Designing a nanobody against a Ferrimonas acyl-CoA-binding protein

The target was an acyl-CoA-binding protein from the bacterium Ferrimonas. The site was a mostly helical surface with adjoining loops, mixing hydrophobic and polar side chains. All structures and binding effects described here were computed, not measured, and may be mistaken.

Target sequence: MDQFEVVMERLQQQFERAVMQMRQLPYQVDSATKLRLYGLHQQARFGNNSRTVPAPWQTIEFSKYGAWQDVKGLSAEQAMRHYIELAEAIGRSQVCH

Starting nanobody, numbered sequentially like the target: QVQLVETGGGLVQAGGSLRLSCAASGNTFSIDVMGWYRQAPGKQRELVAAITLGGRAVYADSVQGRFTISRDNAKNAVYLQMNSLTPEDTAVYFCNAYKILDIATQRVEQYWGQGTQVTVSS

Folding the sequences together gives this model.
Amino acid sequence: MDQFEVVMERLQQQFERAVMQMRQLPYQVDSATKLRLYGLHQQARFGNNSRTVPAPWQTIEFSKYGAWQDVKGLSAEQAMRHYIELAEAIGRSQVCH
Amino acid sequence: QVQLVETGGGLVQAGGSLRLSCAASGNTFSIDVMGWYRQAPGKQRELVAAITLGGRAVYADSVQGRFTISRDNAKNAVYLQMNSLTPEDTAVYFCNAYKILDIATQRVEQYWGQGTQVTVSS
């Protein structure tokens, strides 16, 4: 396994751990932050958003669409790194009293 | 407990322009989407434009290319620049906003302004 494959495998594992940690988010984390995590997660897994834009009265779906559009163009690596950084920042705010 | 106040409505001749403004006050933390709807006499309220916190906008087909929605997140304000107005644009224009409380359970708080009249004369 070459060095690039080792680095990418480690990044993927770190990303999956961050995703698991974020599934237990407290109710106090605001919707903007949750939507940012959603957009980065979708970009990391599926690439650029190719879905049809929802109607705005489908409030959650329109917001999810927007959050994924906001990260369009990031590579999977970039999206994973941004996700991990945000998850770590959230973690610091939850344990720092 | 968000209050929305529209300004900028009025009478304009066909081909003219107007700019609507809407300011949110109260508990404005995490307003996710802001937008404009309109209702002409005898018609149902219809979407005009909506914009996400990140600046992604959508428009009704009838206003695409003529209207531009924008928002100032620092002021919790949304704007609608209306160009090339026609009599068919005559309506009461309502500011709309919503906060997503919980994505998983789809809990949302939605707010409406009282509306501002736009009248386009031929």

In the starting model, the binder's CDR1 lay against target D30, S31 and F62. CDR2 covered target V53, P56 and F62 and reached G66, Q69 and D70, while framework L47 rested on target P56 and W57. CDR3 met target S31, K34, L35, T59, I60 and S63.

The first design, S30->T/Y98->F, was predicted to bind more tightly than the start. In CDR3, Y98 had hydrogen-bonded to target S63 and the backbone of T59. Lacking the hydroxyl, F98 gave up those bonds and packed against target W57 as well as T59, which binder V33 now also touched. In CDR1, S30 had only grazed target S31, and T30 made no lasting contact. The new packing may have outweighed the lost bonds. Both mutations were carried forward.

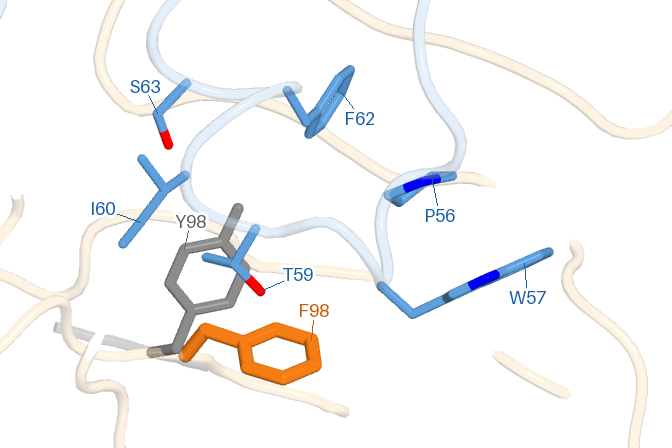
Y98->F beside target W57, T59 and S63, with the old side chain in gray, the new one in orange and target residues in blue. The close-ups each come from a single predicted structure, whose polar contacts are dashed; the discussion ignores those that don't recur across predictions.

T52->D/L53->I, in CDR2, came out behind the best design so far in the prediction. D52 still lay against target F62, but a carboxylate is a poor partner for an aromatic face. I53 lost the contact that L53 had made with target A32, and binder A50 lost its contact with F62. Neither mutation was kept.

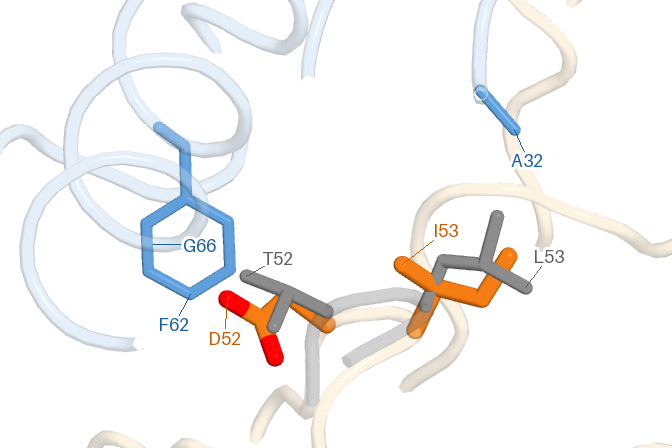
T52->D/L53->I with target A32, F62 and G66.

With D32->E/A50->G, predicted binding was essentially unchanged. The longer E32 in CDR1 lost the hydrogen bond to target S31, and G50 in CDR2 lacked the methyl group that had rested on target P56 and F62. New contacts perhaps compensated, as binder T52 reached target G66 and the backbone of binder I100 bonded to target S31. The pair was not adopted.

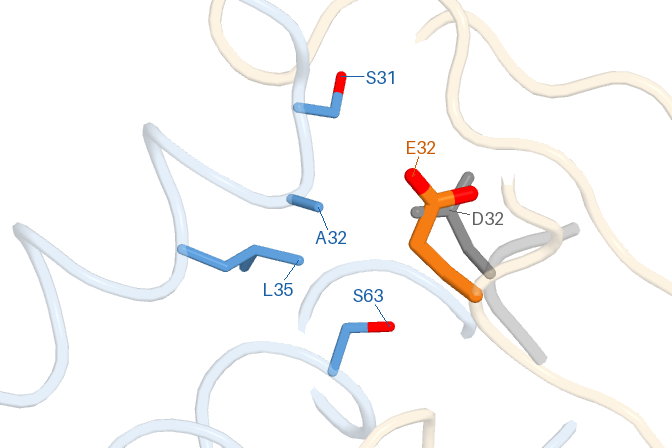
D32->E with target S31, A32, L35 and S63.

I51->V/F98->Y was expected to reduce affinity. The restored tyrosine bonded to the backbones of target P56 and T59 but no longer packed on W57. In CDR2, position 51 lost only a glancing contact with target F62. Binder I100 gained a backbone bond to target S31, but binder V33, A50 and R56 each lost packing, suggesting a looser fit. Both mutations were dropped.

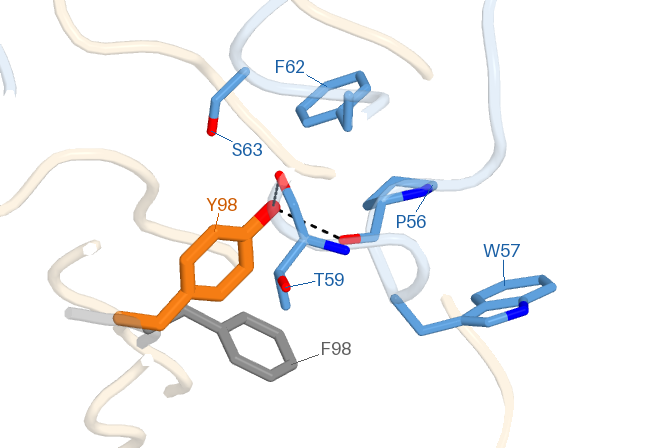
F98->Y with target P56, W57 and T59.

The design with D32->Y/R56->D was predicted to bind more weakly. Y32 exchanged the bond to target S31 for packing on L35, S63 and A67 and bonds to D70 and the A67 backbone. In CDR2, R56 had lain along target G66 and Q69, whereas D56 kept only Q69 and brought a negative charge close to target D70. That repulsion, with the loss of binder F98's contact with target W57, may have outweighed the tyrosine's gains. The pair was discarded.

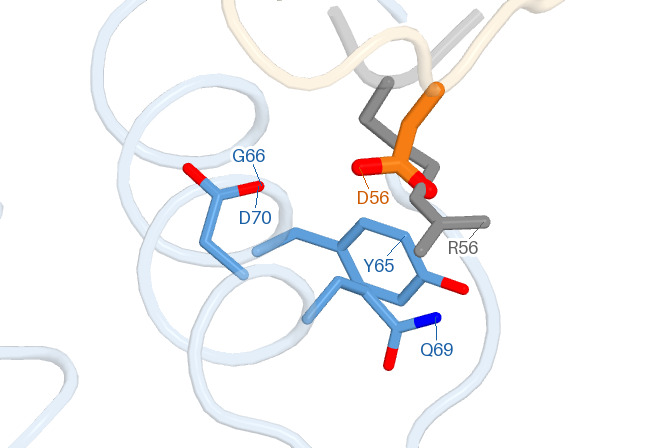
R56->D with target G66, Q69 and D70.

Predicted binding was greatly reduced by D32->N/G54->L, which was also set aside. N32 preserved the bond to target S31, and L54 in CDR2 only brushed target R36 and D70. Binder V58 lost contact with target V53, and binder I100 with target S31. These changes hardly explain so large an effect, although glycine allows loop conformations that leucine cannot easily adopt.

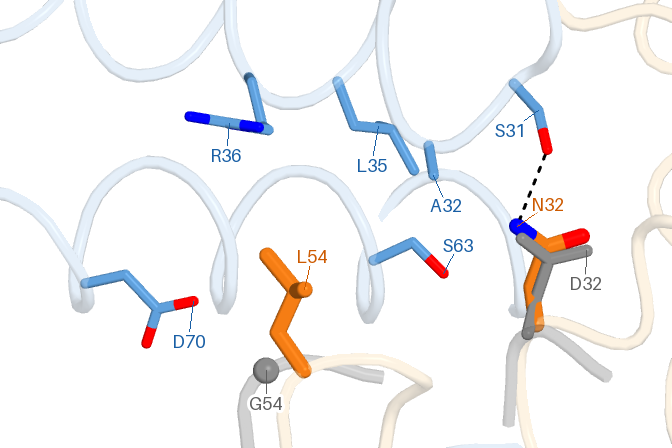
D32->N/G54->L with target S31, R36 and D70.

G54->K/I100->M came out far behind in the prediction and was not kept. The complex could not be modelled reliably, so the new contacts were unknown. G54 had sat at the edge of target D70, while I100 in CDR3 had packed on target S31, T59 and I60. The CDR2 loop may again have missed its glycine, or flexible methionine may have fitted less well than branched isoleucine.

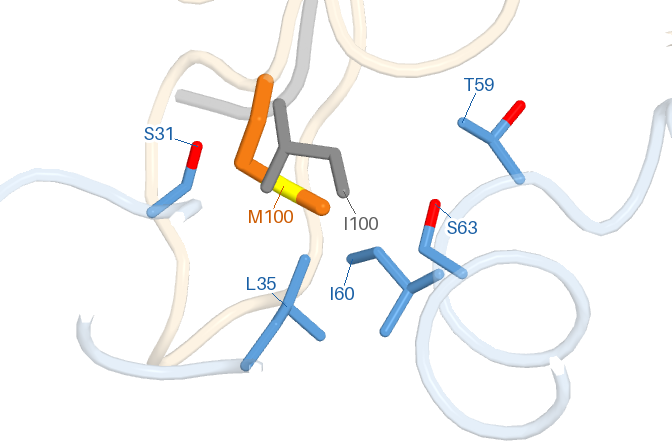
I100->M, laid onto the earlier design's pose, with target S31, T59 and I60.

T52->N/K99->T was expected to reduce affinity sharply. N52 stayed against target F62, and position 99 in CDR3 had no stable contact before or after. Binder A50 lost target F62, and binder R56 lost target G66. As with aspartate, removing threonine's methyl group may have spoiled the fit, but the contacts did not explain the size of the drop. Both mutations were rejected.

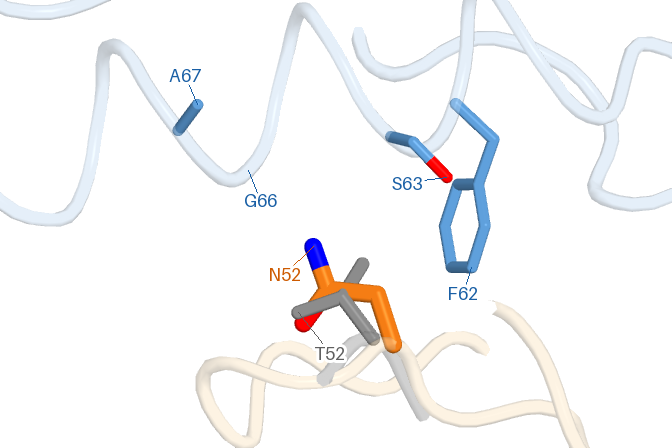
T52->N with target F62, S63 and G66.

F98->Y/I103->D was predicted to bind much more weakly, and yielded no dependable model of the complex. F98 had packed on target W57 and T59, and I103 in CDR3 on target K34 and L35. Aspartate might seem a partner for the lysine, but it would also place a charge against leucine and remove hydrophobic packing. The accompanying tyrosine could have shared the blame, and neither was retained.

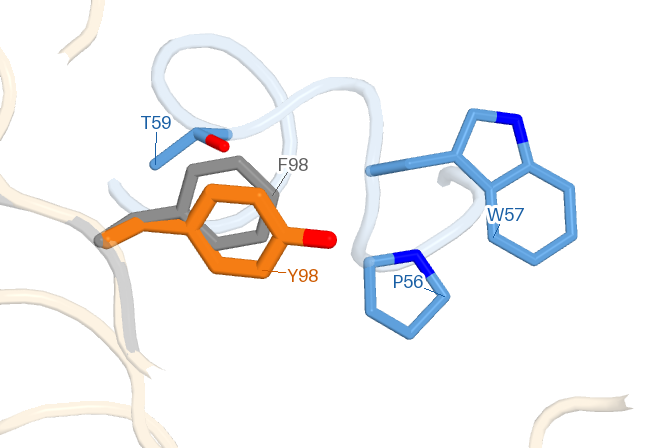
F98->Y, laid onto the earlier design's pose, with target P56, W57 and T59.

For L53->V/V58->Y, both in CDR2, predicted binding was reduced. The shortened side chain at binder position 53 no longer reached target A32. Y58 kept the valine's contacts with target V53, P56 and F62 and added A55, but binder F98 lost target W57 and binder I100 lost target T59. The bulky ring may have shifted CDR3 off its partners. The best design so far stood.

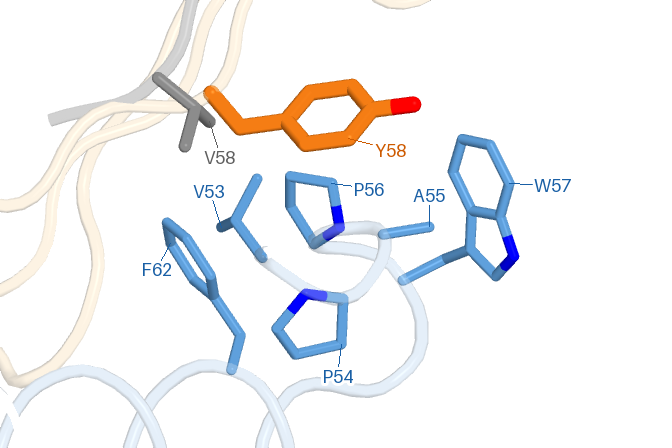
V58->Y with target V53, A55, P56 and F62.

V33->I/F98->L came out behind in the prediction and was dropped. In CDR1, I33 touched target T59 and F62 just as valine had. L98 kept target T59 but lost W57, and binder A50 lost target F62. Leucine offered neither an aromatic ring nor a hydrogen-bonding group, which may have left it poorly matched to this spot.

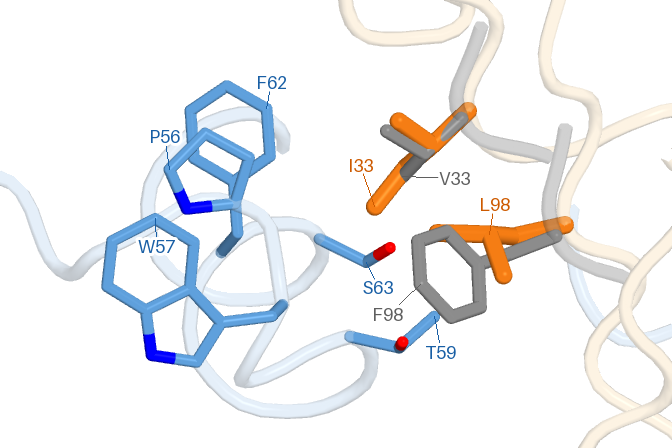
V33->I/F98->L with target W57, T59 and F62.

L53->F/K99->R left predicted binding about the same. F53 lost the contact with target A32, R99 stayed as free of the target as lysine had been, and binder A50 lost target F62. Those two lost contacts therefore seemed dispensable, at least here. The mutations were not carried forward.

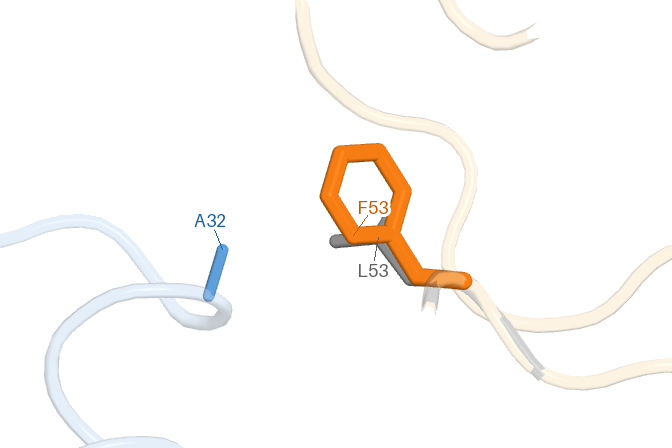
L53->F beside target A32.

R56->N/F98->Q was expected to enhance affinity. N56 retained the arginine's packing on target G66 and Q69 and added hydrogen bonds to D70 and the G66 backbone. Unlike aspartate, its neutral amide could donate such bonds without repelling the carboxylate. Q98 gave up target W57 but still packed on T59, and bonded to that residue and the backbone of target P56. Tyrosine had also made hydrogen bonds here, so the reach and flexibility of glutamine may have mattered. Either amide could have supplied the gain, and the pair became the best design so far.

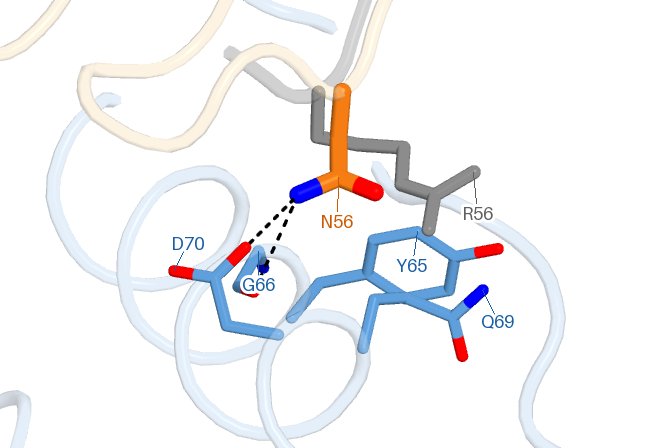
R56->N with target G66, Q69 and D70.

Built on that design, D32->Y/V58->Y was predicted to bind more weakly. D32 had by now only skimmed the target, and Y32 packed on target L35. Y58 added target P54 and A55 to the valine's contacts. The contacts did not explain the decline, but each tyrosine had appeared in an earlier design with reduced predicted binding, hinting that these positions suited smaller residues. Neither was kept.

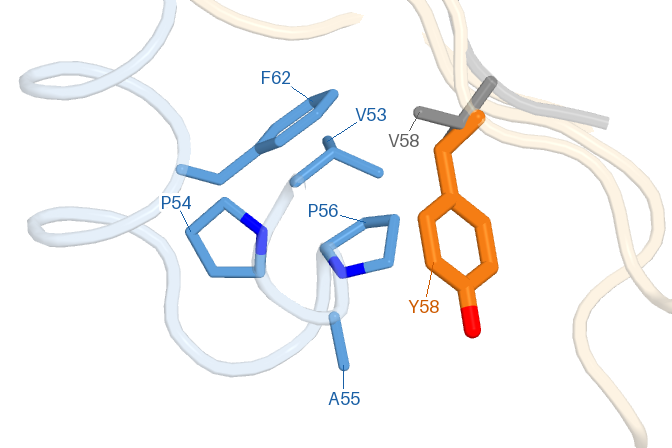
V58->Y with target V53, P54, A55, P56 and F62.

Predicted binding was improved by K99->L/I103->F. F103 kept the isoleucine's contacts with target K34 and L35 and extended to S31 and I60, plausibly because its broad ring covered more nonpolar surface. L99 made no lasting contact, where lysine had only grazed target S31, so any contribution from it was probably indirect. Binder L53 regained target A32, while binder I100 lost target S31. Both mutations were carried forward.

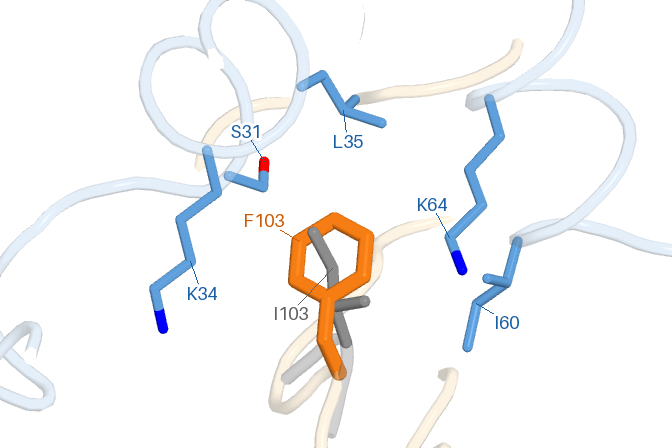
I103->F with target S31, K34, L35 and I60.

V58->T/I100->L came out behind in the prediction and was discarded. The more polar T58 kept target P56 and F62 but lost V53. L100 gained packing and a backbone bond at target S31 but lost T59. Binder F103 moved off target S31 and I60 toward K64, and binder L53 lost target A32. Even these similarly sized replacements apparently disturbed the fit.

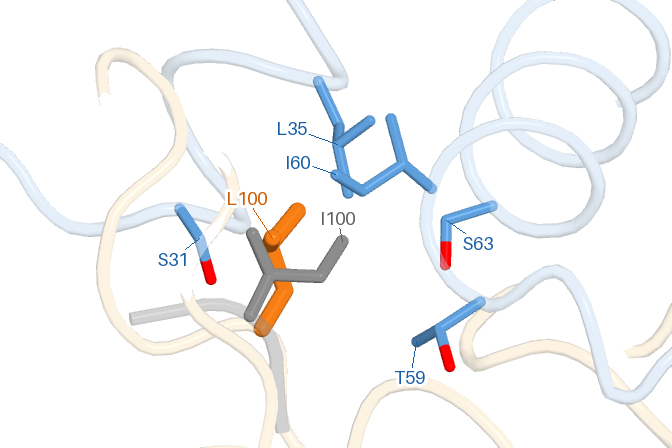
I100->L with target S31, T59 and I60.

The best design overall carried S30->T/R56->N/Y98->Q/K99->L/I103->F. It was predicted to bind much more tightly than the start, with a confidently modelled interface.

Final sequence: QVQLVETGGGLVQAGGSLRLSCAASGNTFTIDVMGWYRQAPGKQRELVAAITLGGNAVYADSVQGRFTISRDNAKNAVYLQMNSLTPEDTAVYFCNAQLILDFATQRVEQYWGQGTQVTVSS

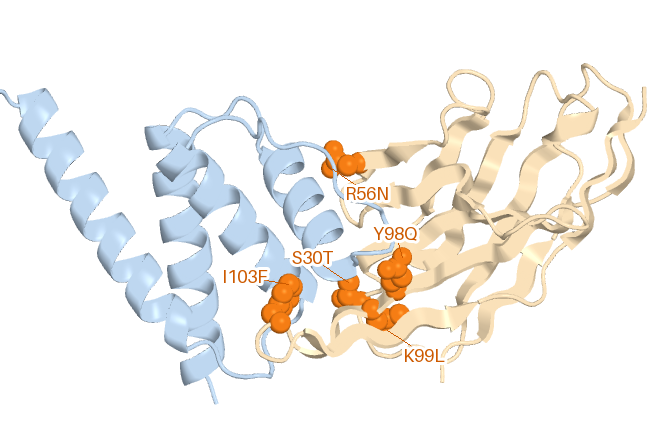
The final complex, with the target in pale blue, the binder in pale orange and side chains that differ from the start as orange spheres.

Because mutations came in pairs, the preferences at single positions remained inferences. The predictions favored compact side chains at binder V33, T52 and V58 around target F62, with V58 also covering target V53 and P56, and framework Y37 and L47 against target W57. In CDR3, they favored I100 on target T59 and I60, supported by binder Q106 and V108, and a large hydrophobic residue at 103 across target K34, L35 and I60. At the polar spots, they favored neutral amides, with binder N56 beside target G66 and D70 and binder Q98 beside target P56 and T59. They argued against acidic residues at binder positions 52, 56 and 103, tyrosine at 32 or 58, and replacing binder G54, T52 or I100.